# Side-chain edits to an antibody Fv against UPF0248 protein H5T49_04415

A phenylalanine on a target strand, flanked in the starting model by light-chain side chains, marked the site on UPF0248 protein H5T49_04415 from Candidatus Hadarchaeia. All structures and outcomes here were computed, and none was measured experimentally.

Target sequence: MGAREVLNKIKWGGREKLDDVKITIVHRGAPGNRREISGKDIIELGPGFLKVMMPEGETYIPYHRITRIEVCGNLRYEKKSRTPTHRS

Starting Fv: VH: EVQLVQSGAEVKKPGASVKVSCKASGYTDNYYTMHWVRQAPGQGLEWIGYILLQSLRTTYARKFQGRVTMTADTSTSTVYMELSSLRSEDTAVYYCARREQFGRLFLDYWGQGTLVTVSS VL: DVQVTQSPSSLSASVGDRVTITCRSSQSVSYNGKIALLSWYLHKPGKAPQLLIYEGSNRASGVPDRFSGSGSGTDFTLTISSLQPEDFATYYCQQSYYNPRTFGQGTKVEIK

Backbone model:
Amino acid sequence: MGAREVLNKIKWGGREKLDDVKITIVHRGAPGNRREISGKDIIELGPGFLKVMMPEGETYIPYHRITRIEVCGNLRYEKKSRTPTHRS
Amino acid sequence: EVQLVQSGAEVKKPGASVKVSCKASGYTDNYYTMHWVRQAPGQGLEWIGYILLQSLRTTYARKFQGRVTMTADTSTSTVYMELSSLRSEDTAVYYCARREQFGRLFLDYWGQGTLVTVSS
Amino acid sequence: DVQVTQSPSSLSASVGDRVTITCRSSQSVSYNGKIALLSWYLHKPGKAPQLLIYEGSNRASGVPDRFSGSGSGTDFTLTISSLQPEDFATYYCQQSYYNPRTFGQGTKVEIK
């Protein structure tokens, strides 16, 4: 399940709130080459992009740049490139 | 499903301010953007700006910077647009519009419009 | 600001005619060259604008299939394949890729 589908489920699922969401993206030039986005700053969940309000204005984030999605500190999405610890 | 109901028509003098309200009802959460668009008599549509209700951040067209303020009361699902230092060319019908796109849902809702007349 | 120019500014047509309206933006309004952030609206006096087309070519819910949109980048077209009495109105394109959002100046479609 991709990042777009996870965010869509949170928005329409009725169990969780977008304002409790934290999104981590790859961001060149930021500390650790990552940046966190609050779910409160989501403007639109578009067909190829997440549109967010950042301090520098409206910003388009391609979904493949999203590495992590948490709700109230609980992991809901993590990009597949992480090394797995166990397999069944 | 969502309905947007705006406050009634207003008549103002030059130099005054006007505050137009837009209340959302029906199925809604409070996490959306509310845009404002106006049409002066004989003119086309003009975008003013929006407020992002989740964070209350705003974006205004440069033409209105310094004269427009958008605010919200999320407990009542109501958005306000205030325009100050009114001039006769601000006479227009003012619309609120809620636009959402989450996944394959593209939703576009408009209020009925509010006529603001600026005259001596 | 991104300028959006419609052509023609007005036209006269009869019921049953095919109508074509074009919209040109001063810069590309397509995200990644693929997703056009351009919409078409119908507007009648005394009514709120009505969305017809979003993302360049997607018909909004409830919009008849005689309305179609095409184009990408800077050049967009709205086509009404067979004009109906309720289609006499002013049509606007709007780009939403850049702030400020900008509307075209409108195209008035009149009977005759």

Numbering ran sequentially along each chain. Initially, the light chain covered that phenylalanine, target Phe49, and nearby Tyr60, while CDR-H3 formed backbone hydrogen bonds with target Leu45. Each design was compared with the reference, the best design up to that point.

## Heavy-chain L52V

In silico, L52V sharply lowered affinity and was dropped. Heavy-chain Leu52 in CDR-H2 had rested against target Asp41 and Ile43. The shorter valine may have failed to reach them, although the variant could not be placed reliably.

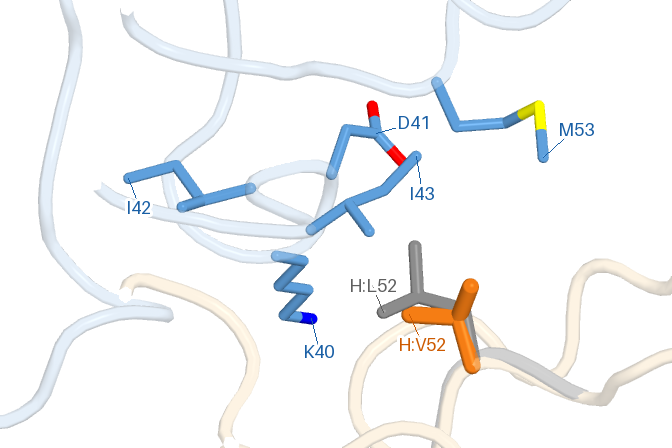
Heavy-chain L52V overlaid on the earlier pose, with the old side chain gray, the new one orange, and target residues including Asp41 and Ile43 blue. In every panel, a dashed line is a polar contact in that particular model; the description keeps to bonds found in a majority of the models.

## Light-chain L37M

With L37M, the predicted hold on the target tightened, and this design became the reference. Light-chain Leu37 in CDR-L1 had touched target Phe49 and Tyr60, whereas methionine kept only Phe49. Its flexibility may have eased the fit, but the contacts did not explain the gain.

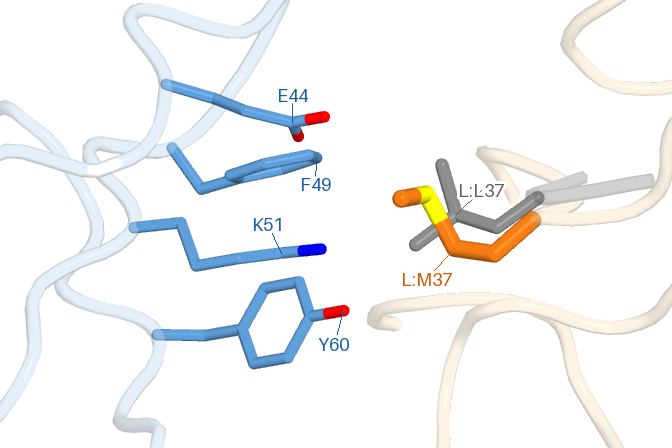
Light-chain L37M beside target Phe49 and Tyr60.

## Heavy-chain Q101I

Variant Q101I was modelled as a severely compromised binder and set aside. Heavy-chain Gln101 in CDR-H3 had lain against target Glu44 and paired backbones with Leu45. Isoleucine yielded no dependable pose, leaving the cause unresolved.

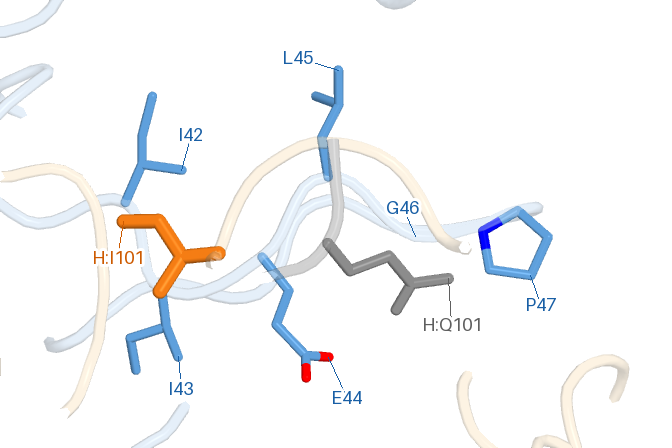
Heavy-chain Q101I overlaid on the earlier pose near target Glu44 and Leu45.

## Light-chain N99S

After N99S, predicted binding was comparable, and the reference stood. Light-chain Asn99 in CDR-L3 had hydrogen-bonded to target Glu58, which serine only grazed. A new bond from the light-chain Ser96 backbone to target Lys51 may have compensated.

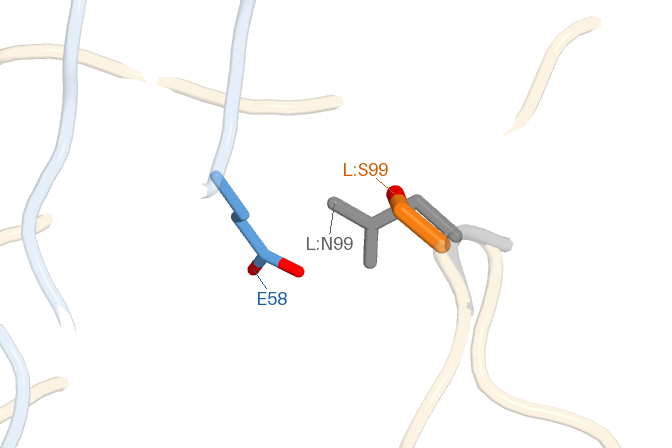
Light-chain N99S beside target Glu58.

## Light-chain Y31I

Y31I greatly reduced computed affinity and was discarded. Light-chain Tyr31 in CDR-L1 had nestled against target Phe49 and Tyr60. Isoleucine gave no trustworthy placement, suggesting that this aromatic patch needed a broad ring opposite it.

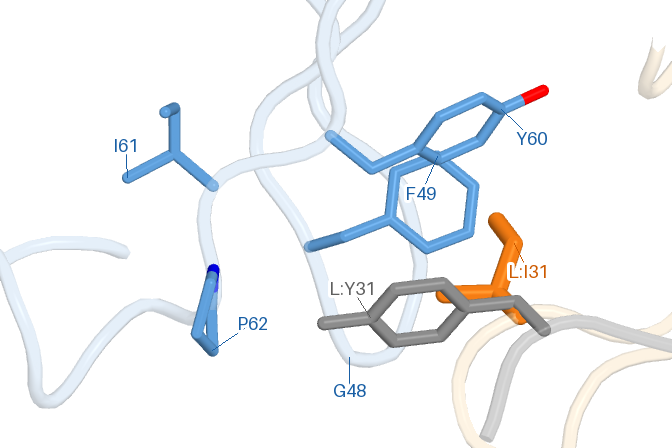
Light-chain Y31I overlaid on the earlier pose near target Phe49 and Tyr60.

## Heavy-chain R104V

With R104V, the modelled grip loosened drastically, so arginine stayed. Heavy-chain Arg104 had leaned on target Trp12, and no reliable pose emerged with valine. The short, branched side chain may have lost that contact or disturbed CDR-H3.

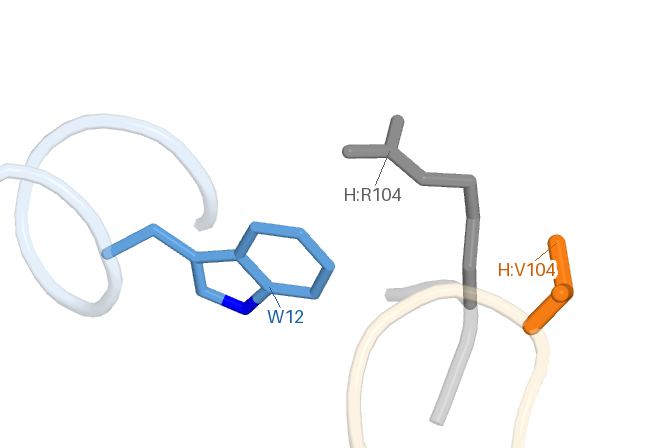
Heavy-chain R104V overlaid on the earlier pose near target Trp12.

## Light-chain R101Y

Variant R101Y behaved as an improved binder in the prediction and became the reference. Light-chain Arg101 in CDR-L3 had formed a salt bridge with target Glu58 but sat near the positive Lys51. Tyrosine hydrogen-bonded to both and lay against Glu58. Relief of repulsion plausibly outweighed the hydrogen bonds lost from light-chain Asn99 to target Glu58 and from heavy-chain Gly103 to target Asn8.

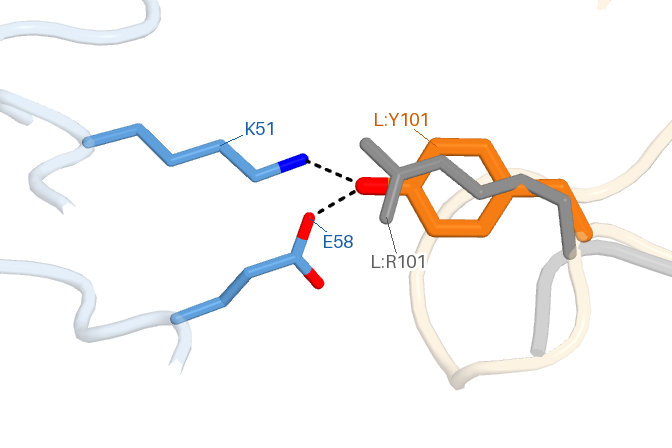
Light-chain R101Y beside target Lys51 and Glu58.

## Light-chain M37L

When M37L restored leucine, expected binding was similar, and methionine was retained. Leucine touched target Tyr60 again as well as Phe49. Methionine's earlier advantage apparently depended on the surrounding sequence.

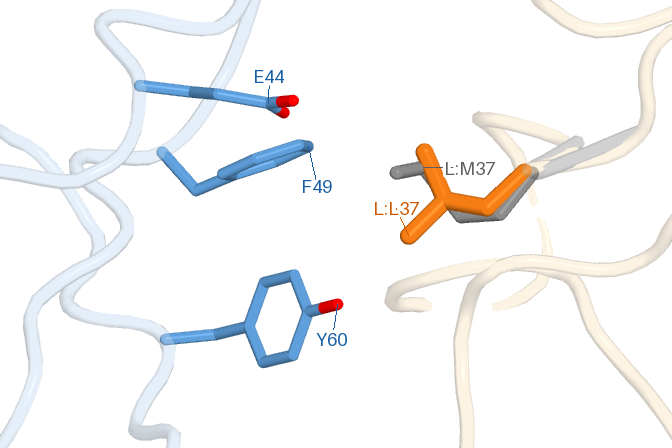
Light-chain M37L beside target Phe49 and Tyr60.

## Heavy-chain L107F

In silico, L107F lowered affinity and was rejected. Neither residue at this CDR-H3 position touched the target steadily. The larger ring probably acted indirectly: heavy-chain Phe102 lost target Trp12 and Ile42, and heavy-chain Tyr31 lost its bond to target Asp19, despite gains elsewhere in CDR-H3.

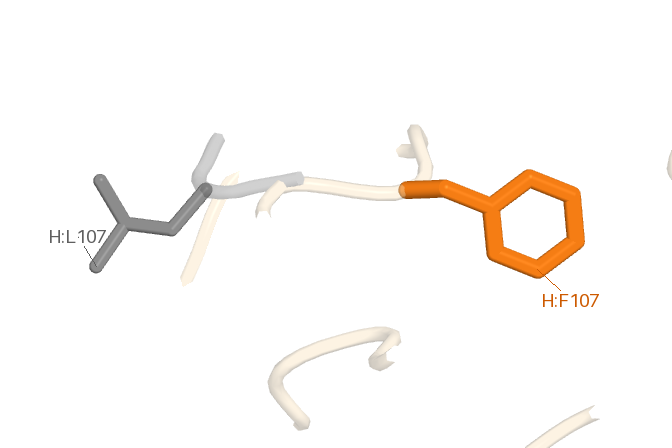
Heavy-chain L107F, with the old binder overlaid on the new pose and no target residue close enough to draw.

## Heavy-chain Q54L

With Q54L, the predicted hold weakened, and the reference stood. Heavy-chain Gln54 in CDR-H2 had hydrogen-bonded to target Asp19 and touched Lys40. Leucine contacted both, plus Leu18, but could not supply that bond. Hydrogen bonds also disappeared between heavy-chain Tyr31 and target Asp19, and heavy-chain Gly103 and target Leu45, perhaps outweighing the added packing.

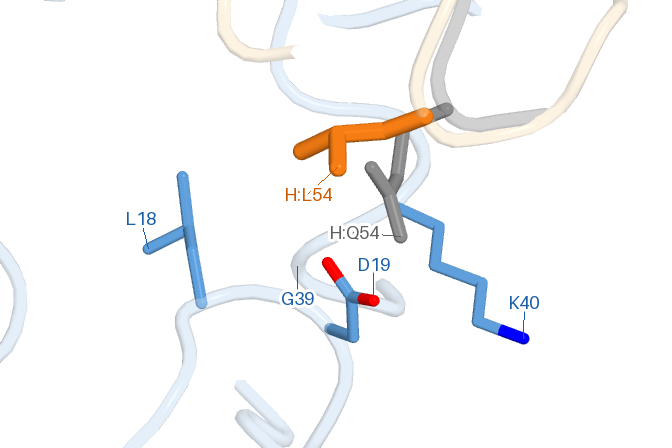
Heavy-chain Q54L beside target Leu18, Asp19 and Lys40.

## Heavy-chain Q101I with light-chain Tyr101 present

Variant Q101I was now modelled as equivalent to the reference and was not adopted. Isoleucine preserved the backbone pairing with target Leu45 and moved its side-chain contact from Glu44 to Ile42 and Ile43. Its earlier penalty therefore seemed to depend on context, since the backgrounds differed only by light-chain R101Y.

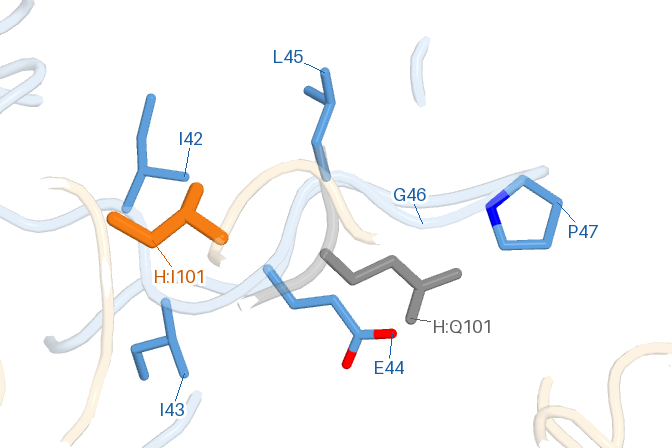
Heavy-chain Q101I beside target Ile42, Ile43 and Leu45.

## Light-chain Y101N

After Y101N, predicted binding was poorer, so tyrosine stayed. Light-chain Tyr101 had bridged target Lys51 and Glu58, whereas asparagine made no lasting contact. Though also neutral and polar, it was probably too short.

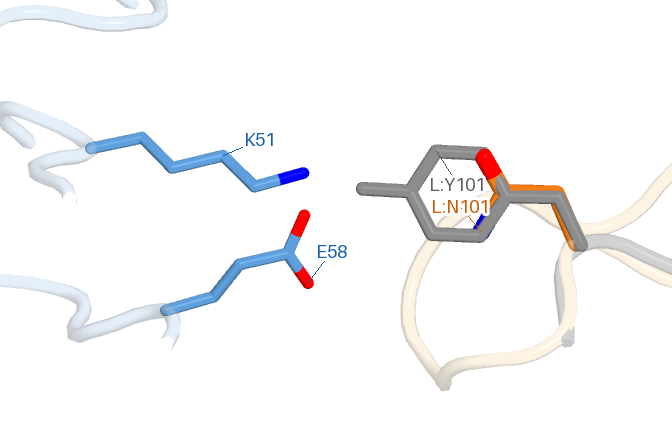
Light-chain Y101N near target Lys51 and Glu58.

## Light-chain M37Y

M37Y cut computed affinity steeply and was dropped. Light-chain Met37 had contacted target Phe49, but in a shifted pose tyrosine hydrogen-bonded to target Arg35 and Glu56 and touched Pro55. Heavy-chain Tyr31 lost its bonds to target Leu18 and Asp19. The ring was probably too bulky for the original arrangement.

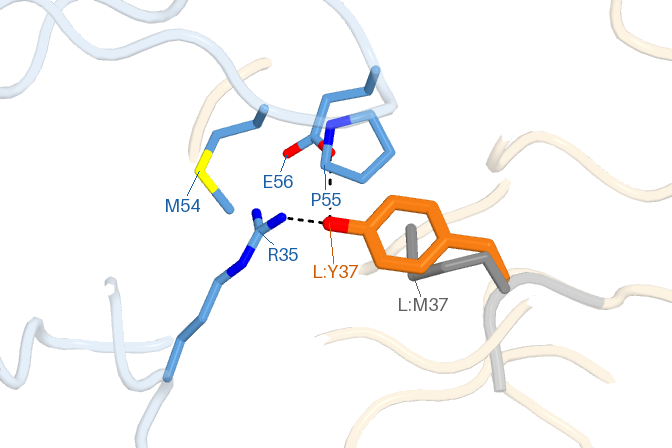
Light-chain M37Y near target Arg35, Pro55 and Glu56, with the old binder overlaid on the new pose.

## Heavy-chain Y31Q

With Y31Q, the modelled hold was essentially unchanged, and tyrosine was kept. Heavy-chain Tyr31 in CDR-H1 had touched target Lys11 and hydrogen-bonded to Asp19 and the Leu18 backbone, while glutamine merely rested on Leu18. New bonds from heavy-chain Gln101 and Gly103 to target Glu44 and Asn8, respectively, may have offset the loss.

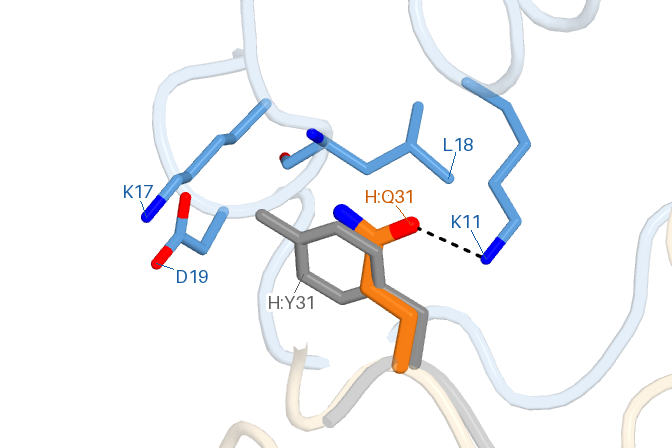
Heavy-chain Y31Q beside target Lys11, Leu18 and Asp19.

## Heavy-chain Q54L and E100Y with light-chain Y97F

The variant combining Q54L, E100Y and Y97F was predicted to be a much weaker binder and was discarded. The pose shifted. Heavy-chain Leu54 lacked glutamine's bond to target Asp19, heavy-chain Tyr100 lost glutamate's faint contact with target Lys11, and light-chain residue 97 left target Tyr60 for His27 and Ala30. The salt bridge from heavy-chain Asp29 to target Lys11 also broke. No single edit could be blamed.

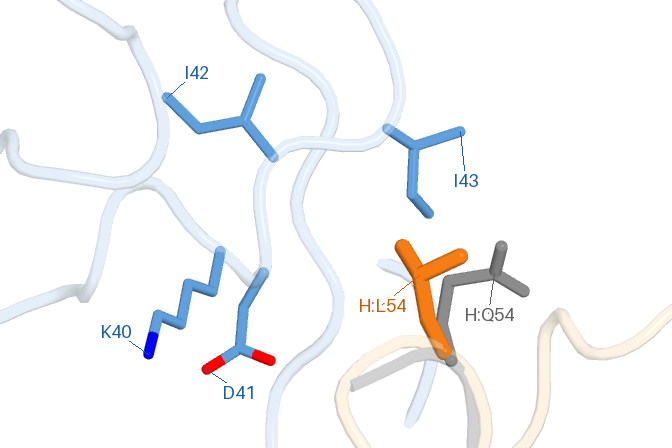
Heavy-chain Q54L near target Lys40 through Ile43, with the old binder overlaid on the new pose.

## Heavy-chain Q54L and Q101I with light-chain N99S

When Q54L, Q101I and N99S were made together, predicted binding was better, and this design became the reference. Heavy-chain Leu54 exchanged the bond to target Asp19 for contact with Leu18, and heavy-chain Ile101 added target Ile42 and Ile43. Light-chain Ser99 brushed target Glu58, which asparagine no longer held, while the light-chain Ser96 and Tyr97 backbones gained bonds to target Lys51 and Tyr60, respectively. Nonpolar packing and backbone bonding may have cooperated, as none of these edits had helped alone.

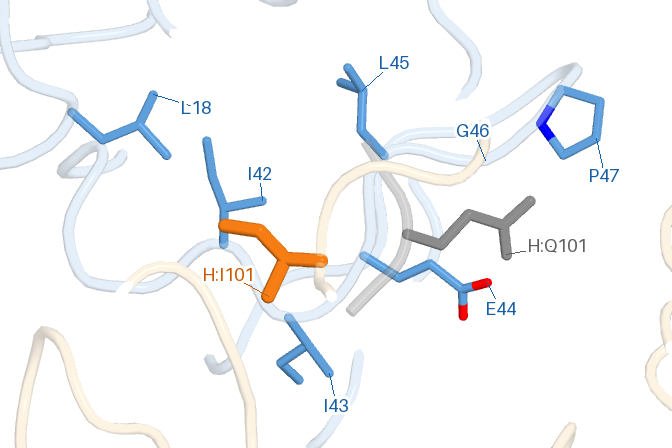
Heavy-chain Q101I beside target Ile42, Ile43, Glu44 and Leu45.

## Light-chain S96Y

In silico, S96Y left affinity about the same and was not retained. Both residues bonded to target Lys51 through the backbone, which probably made the side chain unimportant.

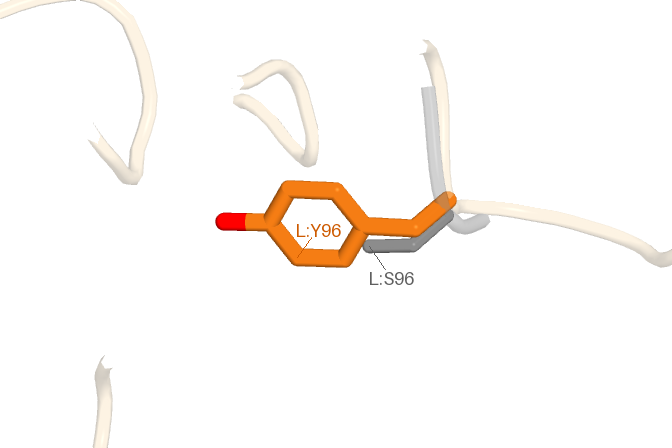
Light-chain S96Y, with no target residue close enough to draw.

## The resulting Fv and the target's preferences

The best design carried heavy-chain Q54L and Q101I with light-chain L37M, N99S and R101Y. Its interface was confidently modelled, and its predicted binding far exceeded that of the starting Fv.

Final Fv: VH: EVQLVQSGAEVKKPGASVKVSCKASGYTDNYYTMHWVRQAPGQGLEWIGYILLLSLRTTYARKFQGRVTMTADTSTSTVYMELSSLRSEDTAVYYCARREIFGRLFLDYWGQGTLVTVSS VL: DVQVTQSPSSLSASVGDRVTITCRSSQSVSYNGKIAMLSWYLHKPGKAPQLLIYEGSNRASGVPDRFSGSGSGTDFTLTISSLQPEDFATYYCQQSYYSPYTFGQGTKVEIK

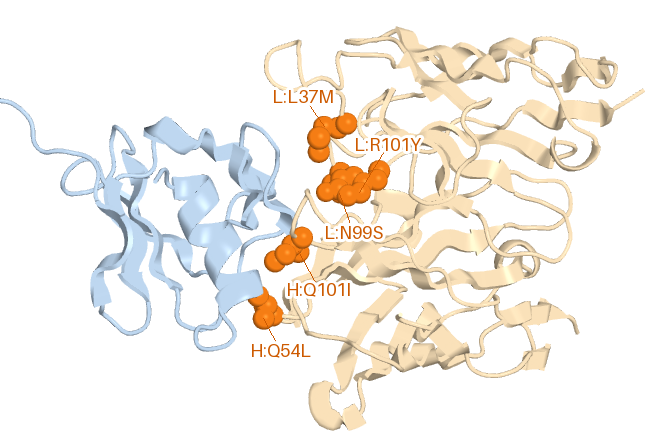
The final complex, with the target pale blue, the binder pale orange and side chains differing from the start as orange spheres.

The predictions favored a CDR-H3 in which heavy-chain residues 101 and 103 paired with the target Leu45 backbone and heavy-chain Phe102 lay among target Asn8, Lys11, Leu18 and Leu45. Around this core, heavy-chain Asp29, Arg57 and Arg99 formed salt bridges with target Lys11, Asp41 and Glu44, respectively, and heavy-chain Leu52 covered target Ile43. Nonpolar residues at heavy-chain 54 and 101 were favored only together and alongside light-chain Ser99.

Opposite target Phe49, the models preferred an aromatic ring at light-chain 31 and methionine or leucine at light-chain 37. The target's Lys51 and Glu58 pair was best met by a long, neutral hydrogen-bonding partner, light-chain Tyr101, rather than a positive or short one.

The predictions argued against valine at heavy-chain 52 or 104, isoleucine at light-chain 31, and bulky rings at light-chain 37 or heavy-chain 107, at least in the sequence backgrounds examined.